Designing a minibinder for an Agrococcus plasmid stabilization protein

The target is a plasmid stabilization protein from Agrococcus, possibly a single domain of it.

Target sequence: MTLSDWSEHPAARAELLAAADRLPIDVASMLIDAAERAVEDVLAHPDAWPALSTAETNATIRRRTIRPFRMGVVYVVADQRVRVLAYAHERREPGYWASRIEDST

Starting binder: MNRRALRRLARKAKKQPKGFSNGQLLQILYVIKNPRATEEDRKKAKKKYEKLDEELQKEVDEFLKEN

Co-folded model of the target and the binder:
């Protein structure tokens, strides 16, 4: 199944831009490109990426890596839409994005 | 993306009186290049673009033409 409809939680966008602010501009541009490619991978194959363990809801939360950076796209699929919840660095506490699942604004 | 042109643009954006960070500049450039950008995203990017001085706006415009 290939999807094209997607949204990005405002906190996720803030995380990506904050990571970019800590990098030289050409490396920051590579991070943004890599995150975009990871989202494209998710849209092309929404169910192909590893599911995360969570007690939050019946929704399956998945993570697609952002290579070569130590970050991942954390997302759910709902109503044939991909909702990006986080661009999570691997050192962040697992599940910190959980409140974003029900946050529609 | 032309890395030399990007680095030059970033240096100039940081030097203007209101100073733009790498992330702020990339938010402008990313939204303009992204075919999936929402109307809200475009509005936010336009507001940031308008905070650049006119010389830098022209350089951003030229950079985007080379994509």
């Amino acid at each position: 199944m290939t999807l094209s409809d997607w949204s990005e939680h405002p906190a996720a966008r803030a995380e990506l831009l904050a990571a970019a602010d800590r990098l030289p501009i050409d490396v920051a541009s590579m991070l943004i490109d890599a995150a975009e490619r990871a989202v494209e991978d998710v849209l092309a194959h929404p169910d192909a990426w590893p599911a995360l363990s969570t007690a939050e809801t019946n929704a399956t939360i998945r993570r697609r890596t952002i290579r070569p950076f130590r970050m991942g796209v954390v997302y759910v699929v709902a109503d044939q839409r991909v909702r990006v919840l986080a661009y999570a660095h691997e050192r962040r506490e697992p599940g910190y994005w959980a409140s974003r699942i029900e946050d529609s604004t | 993306m032309n890395r030399r042109a990007l680095r030059r643009l970033a240096r100039k954006a940081k030097k203007q009186p209101k100073g733009f960070s790498n992330g702020q500049l990339l938010q402008i450039l990313y939204v303009i290049k992204n075919p999936r950008a929402t109307e809200e995203d475009r509005k936010k990017a336009k507001k940031k673009y308008e905070k650049l001085d006119e010389e830098l706006q022209k350089e951003v415009d030229e950079f985007l033409k080379e994509n």

Every structure and binding outcome here is computed, and none is measured.

1. What does Arg7Leu/Ala10Tyr/Gly23His/Leu26Tyr do to the starting binder? Its Arg7, Ala10 and Leu26 surround target Ile25, Arg7 forms a salt bridge with target Asp26, and the Gly23 backbone hydrogen-bonds to target Asp21. Predicted binding is far weaker, so the starting design remains the current lead. The mutant cannot be placed reliably, perhaps because three new rings crowd the interface.

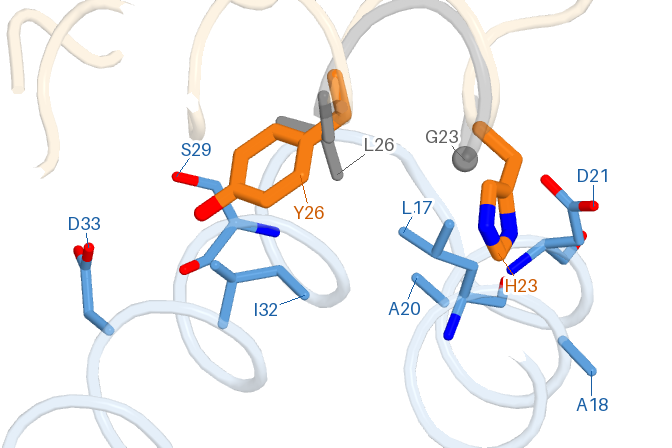
Leu26Tyr and Gly23His are overlaid on the starting pose, with old side chains gray, new ones orange and target residues, including Asp21 and Ile32, blue. Dashes in these pictures mark polar contacts in a single prediction; the text counts only contacts that most of the models share.

2. How does Ala10Gly/Asp41Tyr fare? Binder Ala10 rests against target Ile25, while Asp41, in the binder's third helix, pairs with target Arg13. Predicted affinity is about the same, and the lead stays. Tyr41 hydrogen-bonds to the backbone of target Glu8, Gly10 only grazes target Ile25, and binder Arg36 leaves target Leu43. Gains and losses may cancel.

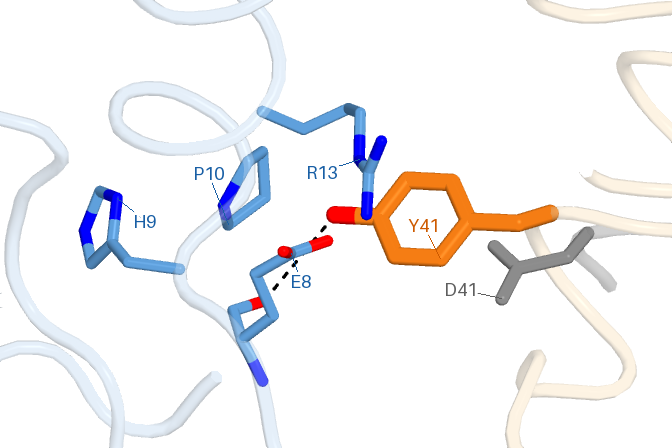
Asp41Tyr is shown with target Glu8 and Arg13.

3. What comes of Arg7Ile/Gln24Thr? Arg7, in the binder's first helix, contacts target Ile25 and Asp26, and Gln24 brushes target Asp21. Predicted binding hardly changes, and neither substitution is kept. Ile7 touches both of the arginine's partners without a salt bridge, suggesting that this charge pair is dispensable.

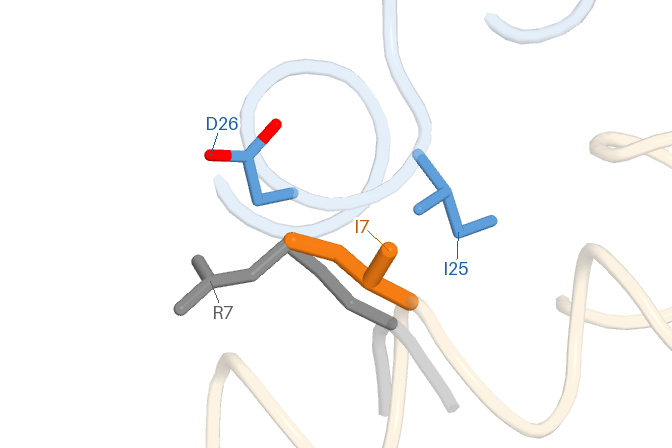
Arg7Ile appears beside target Ile25 and Asp26.

4. What about Leu26Ala/Tyr30Trp/Asn34Leu/Arg36Asn? In the binder's second helix, Leu26 lies against target Ile25, Ala28 and Ser29, and Tyr30 against target Ile32 and Glu36. In the following loop, Asn34 skims target Glu36, and Arg36 meets target Trp6, Glu40 and Leu43. The mutant underperforms in silico and has no dependable pose. Losing the leucine's bulk or the arginine's salt bridge to Glu40 could contribute.

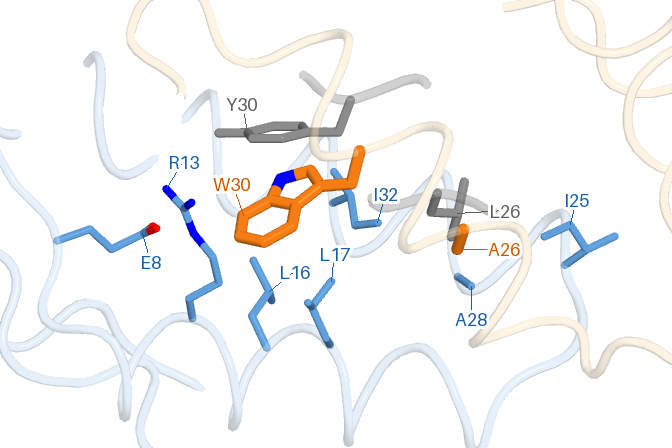
Tyr30Trp and Leu26Ala are drawn with target Leu17, Ile25 and Ile32.

5. Does Met1Ala/Leu26Tyr make a difference? Binder Met1 scarcely reaches target Ser29, whereas Leu26 sits against it and target Ile25 and Ala28. Predicted affinity falls steeply, leaving the contacts uncertain. Since Met1 is peripheral, the likelier cause is a tyrosine too large or polar for the leucine's site.

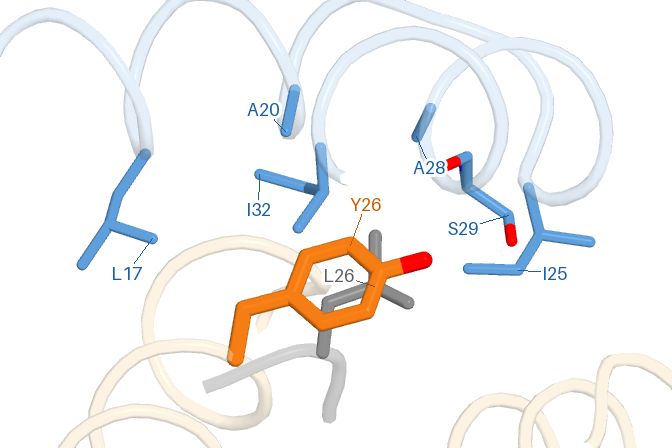
Leu26Tyr is shown among target Ile25, Ala28, Ser29 and Ile32.

6. What follows from Arg3Asp/Arg7Pro/Ala10Leu/Ser21Ala? Binder Arg3 grazes target Met30, Arg7 and Ala10 flank target Ile25, and Ser21 hydrogen-bonds to target Asp21. Predicted binding is much weaker, with no trustworthy placement. Proline may disrupt the first helix, and alanine lacks the serine's hydroxyl, but these effects cannot be separated.

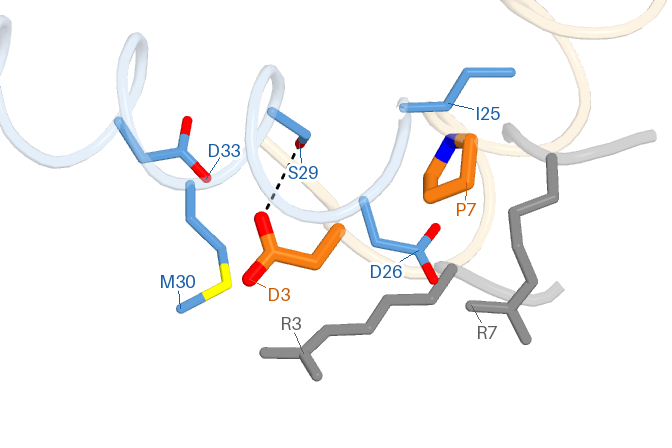
Arg7Pro and Arg3Asp appear with target Ile25, Asp26 and Met30.

7. How does Arg3Ala/Gly23Asp/Leu26Phe/Arg36Ile compare? In order, the original binder residues lie by target Met30, Asp21, Ile25 and Glu40. Predicted affinity is far lower, and the complex is poorly defined. One plausible factor is repulsion between the new aspartate and target Asp21.

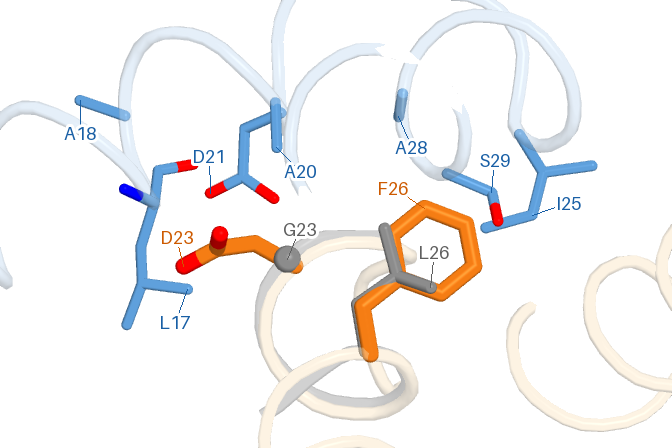
Leu26Phe and Gly23Asp are overlaid on the lead's pose near target Asp21 and Ile25.

8. What does Gly23Arg do alone? This glycine, early in the binder's second helix, bonds to target Asp21 through its backbone. The substitution is predicted to diminish binding, and no clear pose emerges. Although arginine complements aspartate in charge, such a close backbone approach probably leaves little room for a side chain.

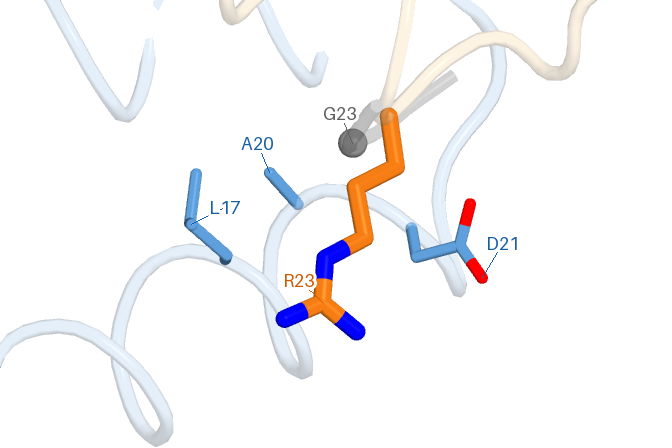
Gly23Arg is drawn with target Leu17, Ala20 and Asp21.

9. What happens with Arg7Phe/Arg36Trp? These binder arginines form salt bridges with target Asp26 and Glu40, respectively. Predicted affinity falls, and the new contacts are uncertain. Since position 7 tolerates losing its charge in mutant 3, aromatic bulk or the loss of Arg36 seems the likelier cause.

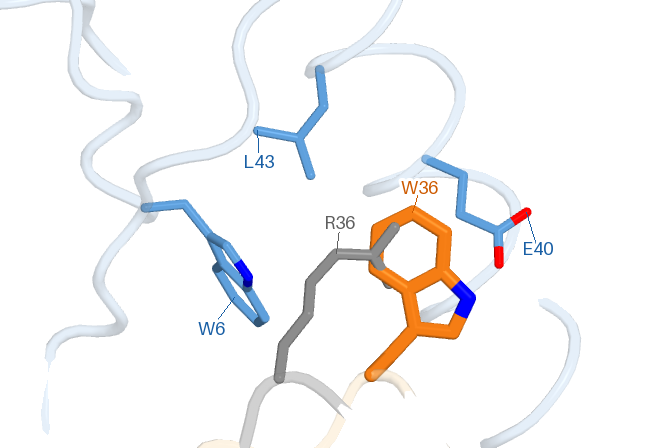
Arg36Trp is shown with target Trp6, Glu40 and Leu43.

10. Where does Arg3Gly/Asn22Phe/Asn34Tyr/Arg36Asn land? Binder Asn22 hydrogen-bonds to the backbone of target Leu23 and touches target Ile25. Arg36 pairs with target Glu40, while Arg3 and Asn34 are peripheral. The mutant underperforms badly in silico, without a settled pose. Phenylalanine cannot supply the asparagine's hydrogen bond, which may be part of the reason.

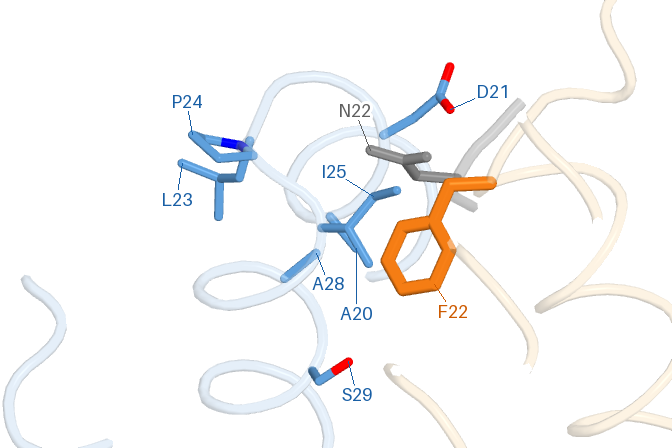
Asn22Phe appears near target Leu23, Pro24 and Ile25.

11. What is the effect of Ser21Glu/Asn22Tyr/Tyr30Met/Arg36Gln? In order, the original binder residues engage target Asp21, Leu23, Ile32 and Glu40. Predicted binding is far weaker, and the geometry is unreliable. Possibly Glu21 repels target Asp21 while Tyr22 disturbs the neighbouring hydrogen bond.

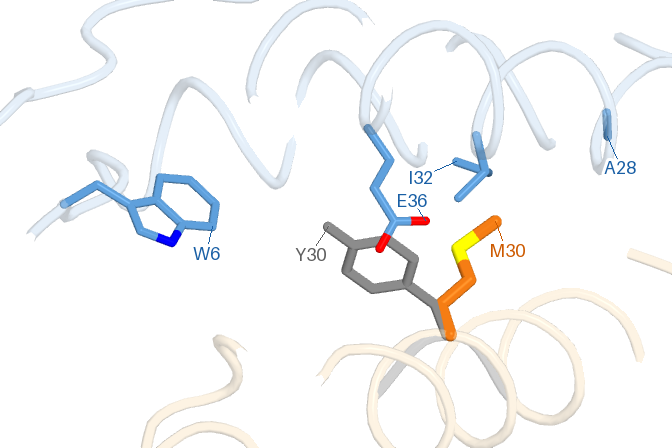
Tyr30Met is overlaid on the lead's pose beside target Ile32 and Glu36.

12. And Arg7Lys/Asn22Met/Leu26Gln/Tyr30Arg? The first three binder positions all touch target Ile25, and Tyr30 covers target Ile32. Predicted affinity falls sharply, with no credible arrangement. Polar glutamine and charged arginine may suit this hydrophobic surface poorly, and the Asn22 amide is gone too.

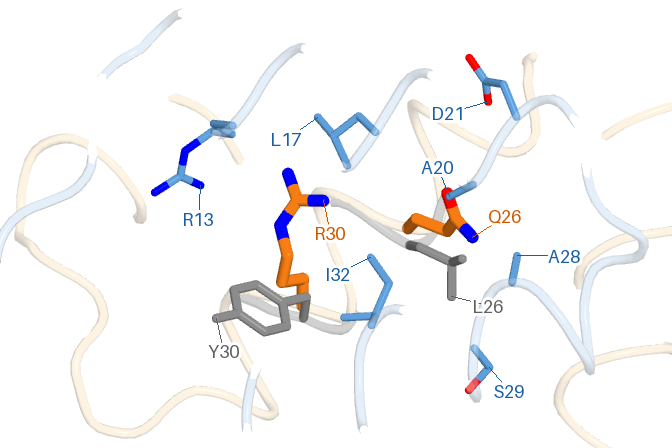
Tyr30Arg and Leu26Gln are overlaid on the lead's pose near target Ala28, Ser29 and Ile32.

13. How does Asn22Ile/Arg36Ala turn out? Binder Asn22 bonds to the target backbone at Leu23, and Arg36 contacts target Trp6, Glu40 and Leu43. The pair is predicted to diminish binding greatly. The pose is uncertain, but neither new side chain can make the old polar contact, so either could be responsible.

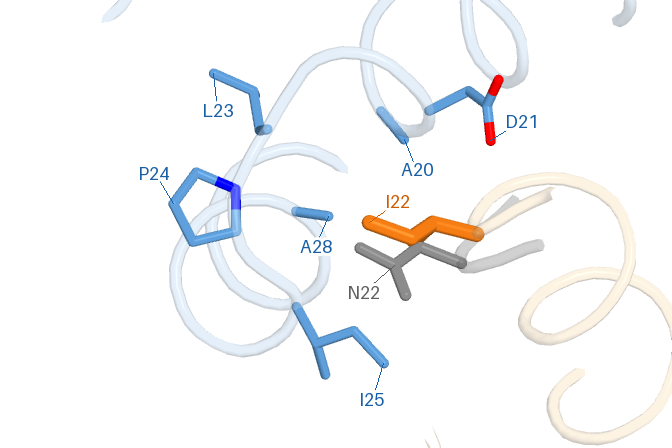
Asn22Ile is drawn with target Leu23 and Ile25.

14. What does Asp41Asn do alone? Binder Asp41 forms a salt bridge with target Arg13. Predicted binding is far stronger, and this mutant becomes the current lead. Asn41 hydrogen-bonds to target Glu8, binder Leu26 gains target Ile32, and binder Thr38 replaces Arg36 in packing against target Trp6. A neutral amide can donate a hydrogen bond to a glutamate that aspartate would repel, which may let the binder settle better.

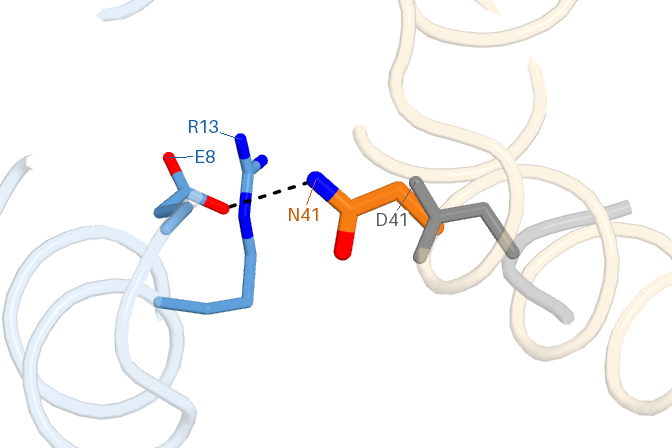
Asp41Asn is shown with target Glu8 and Arg13.

15. What comes of Tyr30Ser/Lys51Gln? In the current lead, Tyr30 hydrogen-bonds to target Ser29 and Asp33 and lies against target Ile32 and Glu36, while Lys51 has no lasting target contact. Predicted affinity rises, and both substitutions join Asn41 in the lead. Ser30 only skims target Ile32 and Glu36, and Gln51 has no steady partner, so the contacts do not explain the gain.

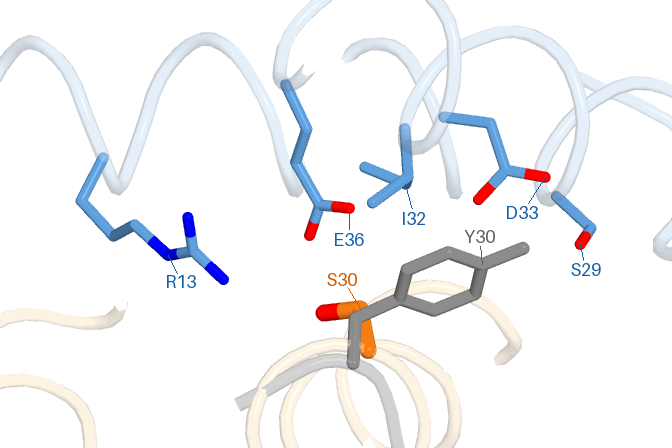
Tyr30Ser appears with target Ser29, Ile32, Asp33 and Glu36.

16. How does Gly23Ile/Leu26Phe fare? Binder Gly23 bonds to target Asp21, and Leu26 nestles among target Ile25, Ala28, Ser29 and Ile32. Predicted affinity is much lower, and the binder cannot be positioned with confidence. Both substitutions add bulk where space is probably tight.

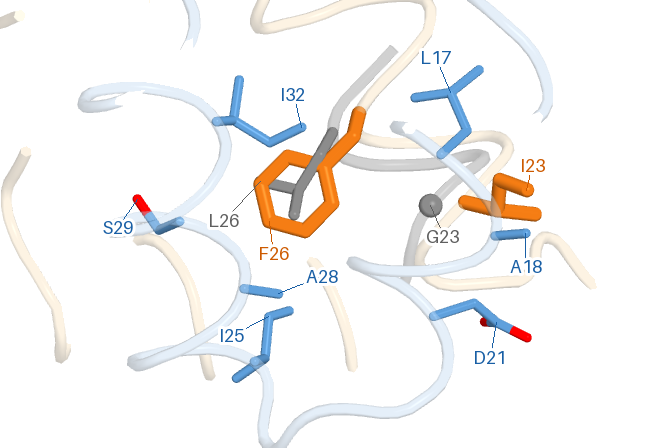
Leu26Phe and Gly23Ile are drawn with target Asp21, Ile25 and Ile32.

17. What about Met1Leu/Leu6Ile/Leu26Met/Lys44Asn? Binder Leu6 and Leu26 press against target Ile25, while Met1 and Lys44 brush target Ser29 and Pro10, respectively. The mutant underperforms in silico and is set aside. Ile6 and Met26 keep the leucines' partners, Asn44 makes no steady contact, and binder Asn22 and Ser30 even gain contacts, leaving the decline unexplained.

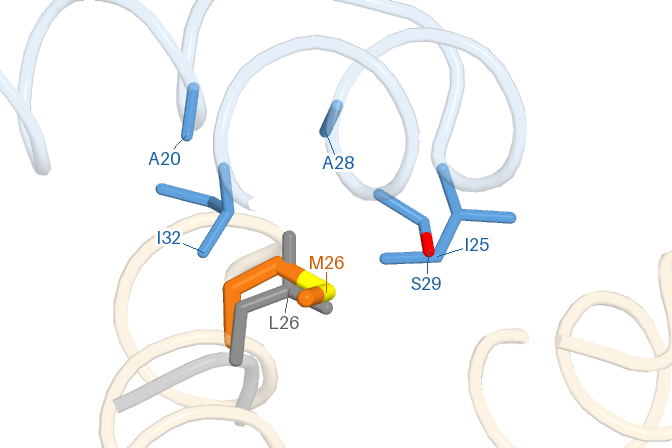
Leu26Met is shown among target Ile25, Ala28, Ser29 and Ile32.

18. What happens with Arg3Lys/Lys18Pro/Gln27His/Lys48Leu? In the current lead, Arg3 rests on target Asp26, Gln27 hydrogen-bonds to target Arg13 and touches target Leu17, and neither lysine has a steady target partner. Predicted affinity is higher, and all four substitutions are carried forward. His27 lies against target Arg13 and Leu17, while binder positions 3 and 34 lose packing. The flat ring may fit this surface well, though no mutant isolates it.

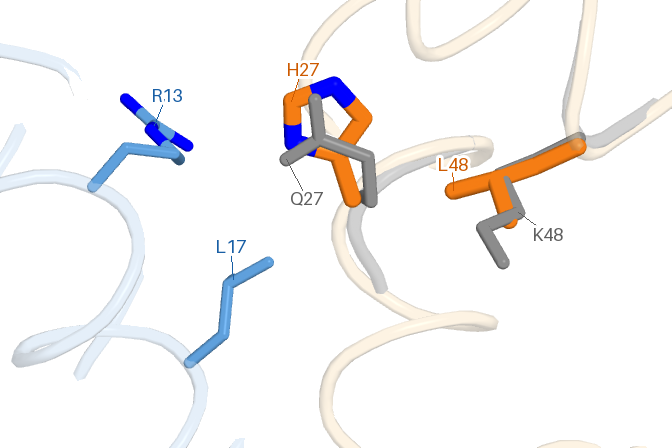
Gln27His and Lys48Leu appear with target Arg13 and Leu17.

19. How does Arg7Lys/Asn22Tyr/Leu26Gln/Arg36Leu compare? Binder Arg7, Asn22 and Leu26 gather around target Ile25, while Arg36 touches target Glu40 and bonds through its backbone to target Trp6. Predicted binding is far weaker, and the lead stands. No reliable pose results, plausibly because the Asn22 hydrogen bond and hydrophobic Leu26 are lost together.

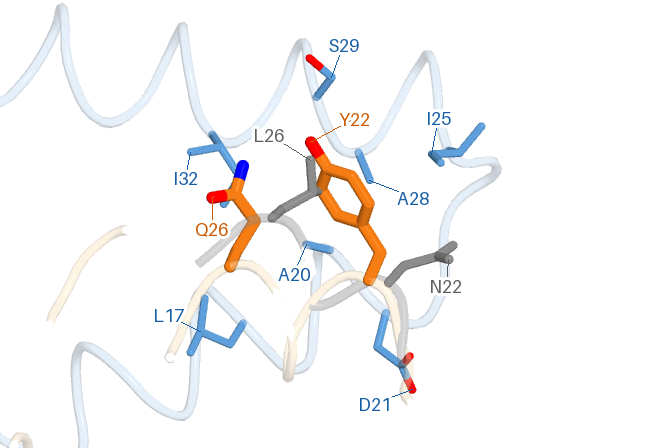
Asn22Tyr and Leu26Gln are drawn with target Asp21, Ile25 and Ile32.

The best design overall is mutant 18, which carries Arg3Lys/Lys18Pro/Gln27His/Tyr30Ser/Asp41Asn/Lys48Leu/Lys51Gln. It far outperforms the starting binder in silico, and its interface is confidently predicted.

Final binder: MNKRALRRLARKAKKQPPGFSNGQLLHILSVIKNPRATEENRKKAKKLYEQLDEELQKEVDEFLKEN

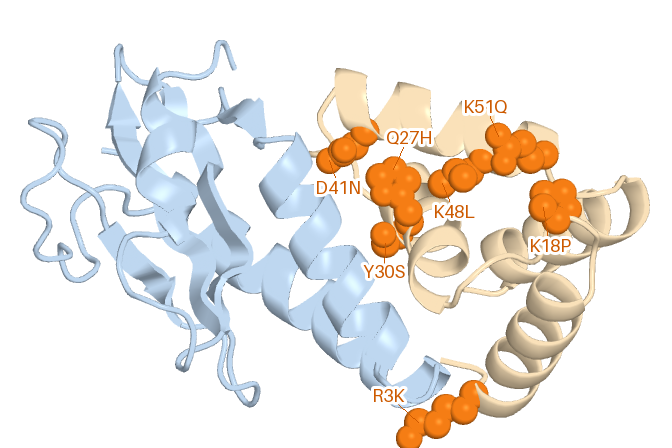
The final complex shows the target in pale blue and the binder in pale orange, with side chains that differ from the start as orange spheres.

What, then, does this target want from a binder? The predictions favor packing around target Ile25 by binder Leu6, Arg7, Ala10 and Leu26, with Leu26 also reaching target Ala28, Ser29 and Ile32. Alongside, they favor serine at binder position 21, asparagine at 22 and glycine at 23, for hydrogen bonds to target Asp21 and the Leu23 backbone. The clearest single gain is a neutral amide at position 41, facing target Glu8. Binder His27 against target Arg13 and Leu17, and binder Arg36 and Thr38 by target Trp6, complete the interface. Position 7 appears not to need a charge, nor position 30 a ring.

The predictions disfavor large or charged side chains at binder position 23, hydrophobic or aromatic ones at 22, and aromatic, polar or very small ones at 26. Every mutant that replaces Asn22, Gly23, Leu26 or Arg36 has lower predicted affinity, although among these only Gly23 is changed on its own.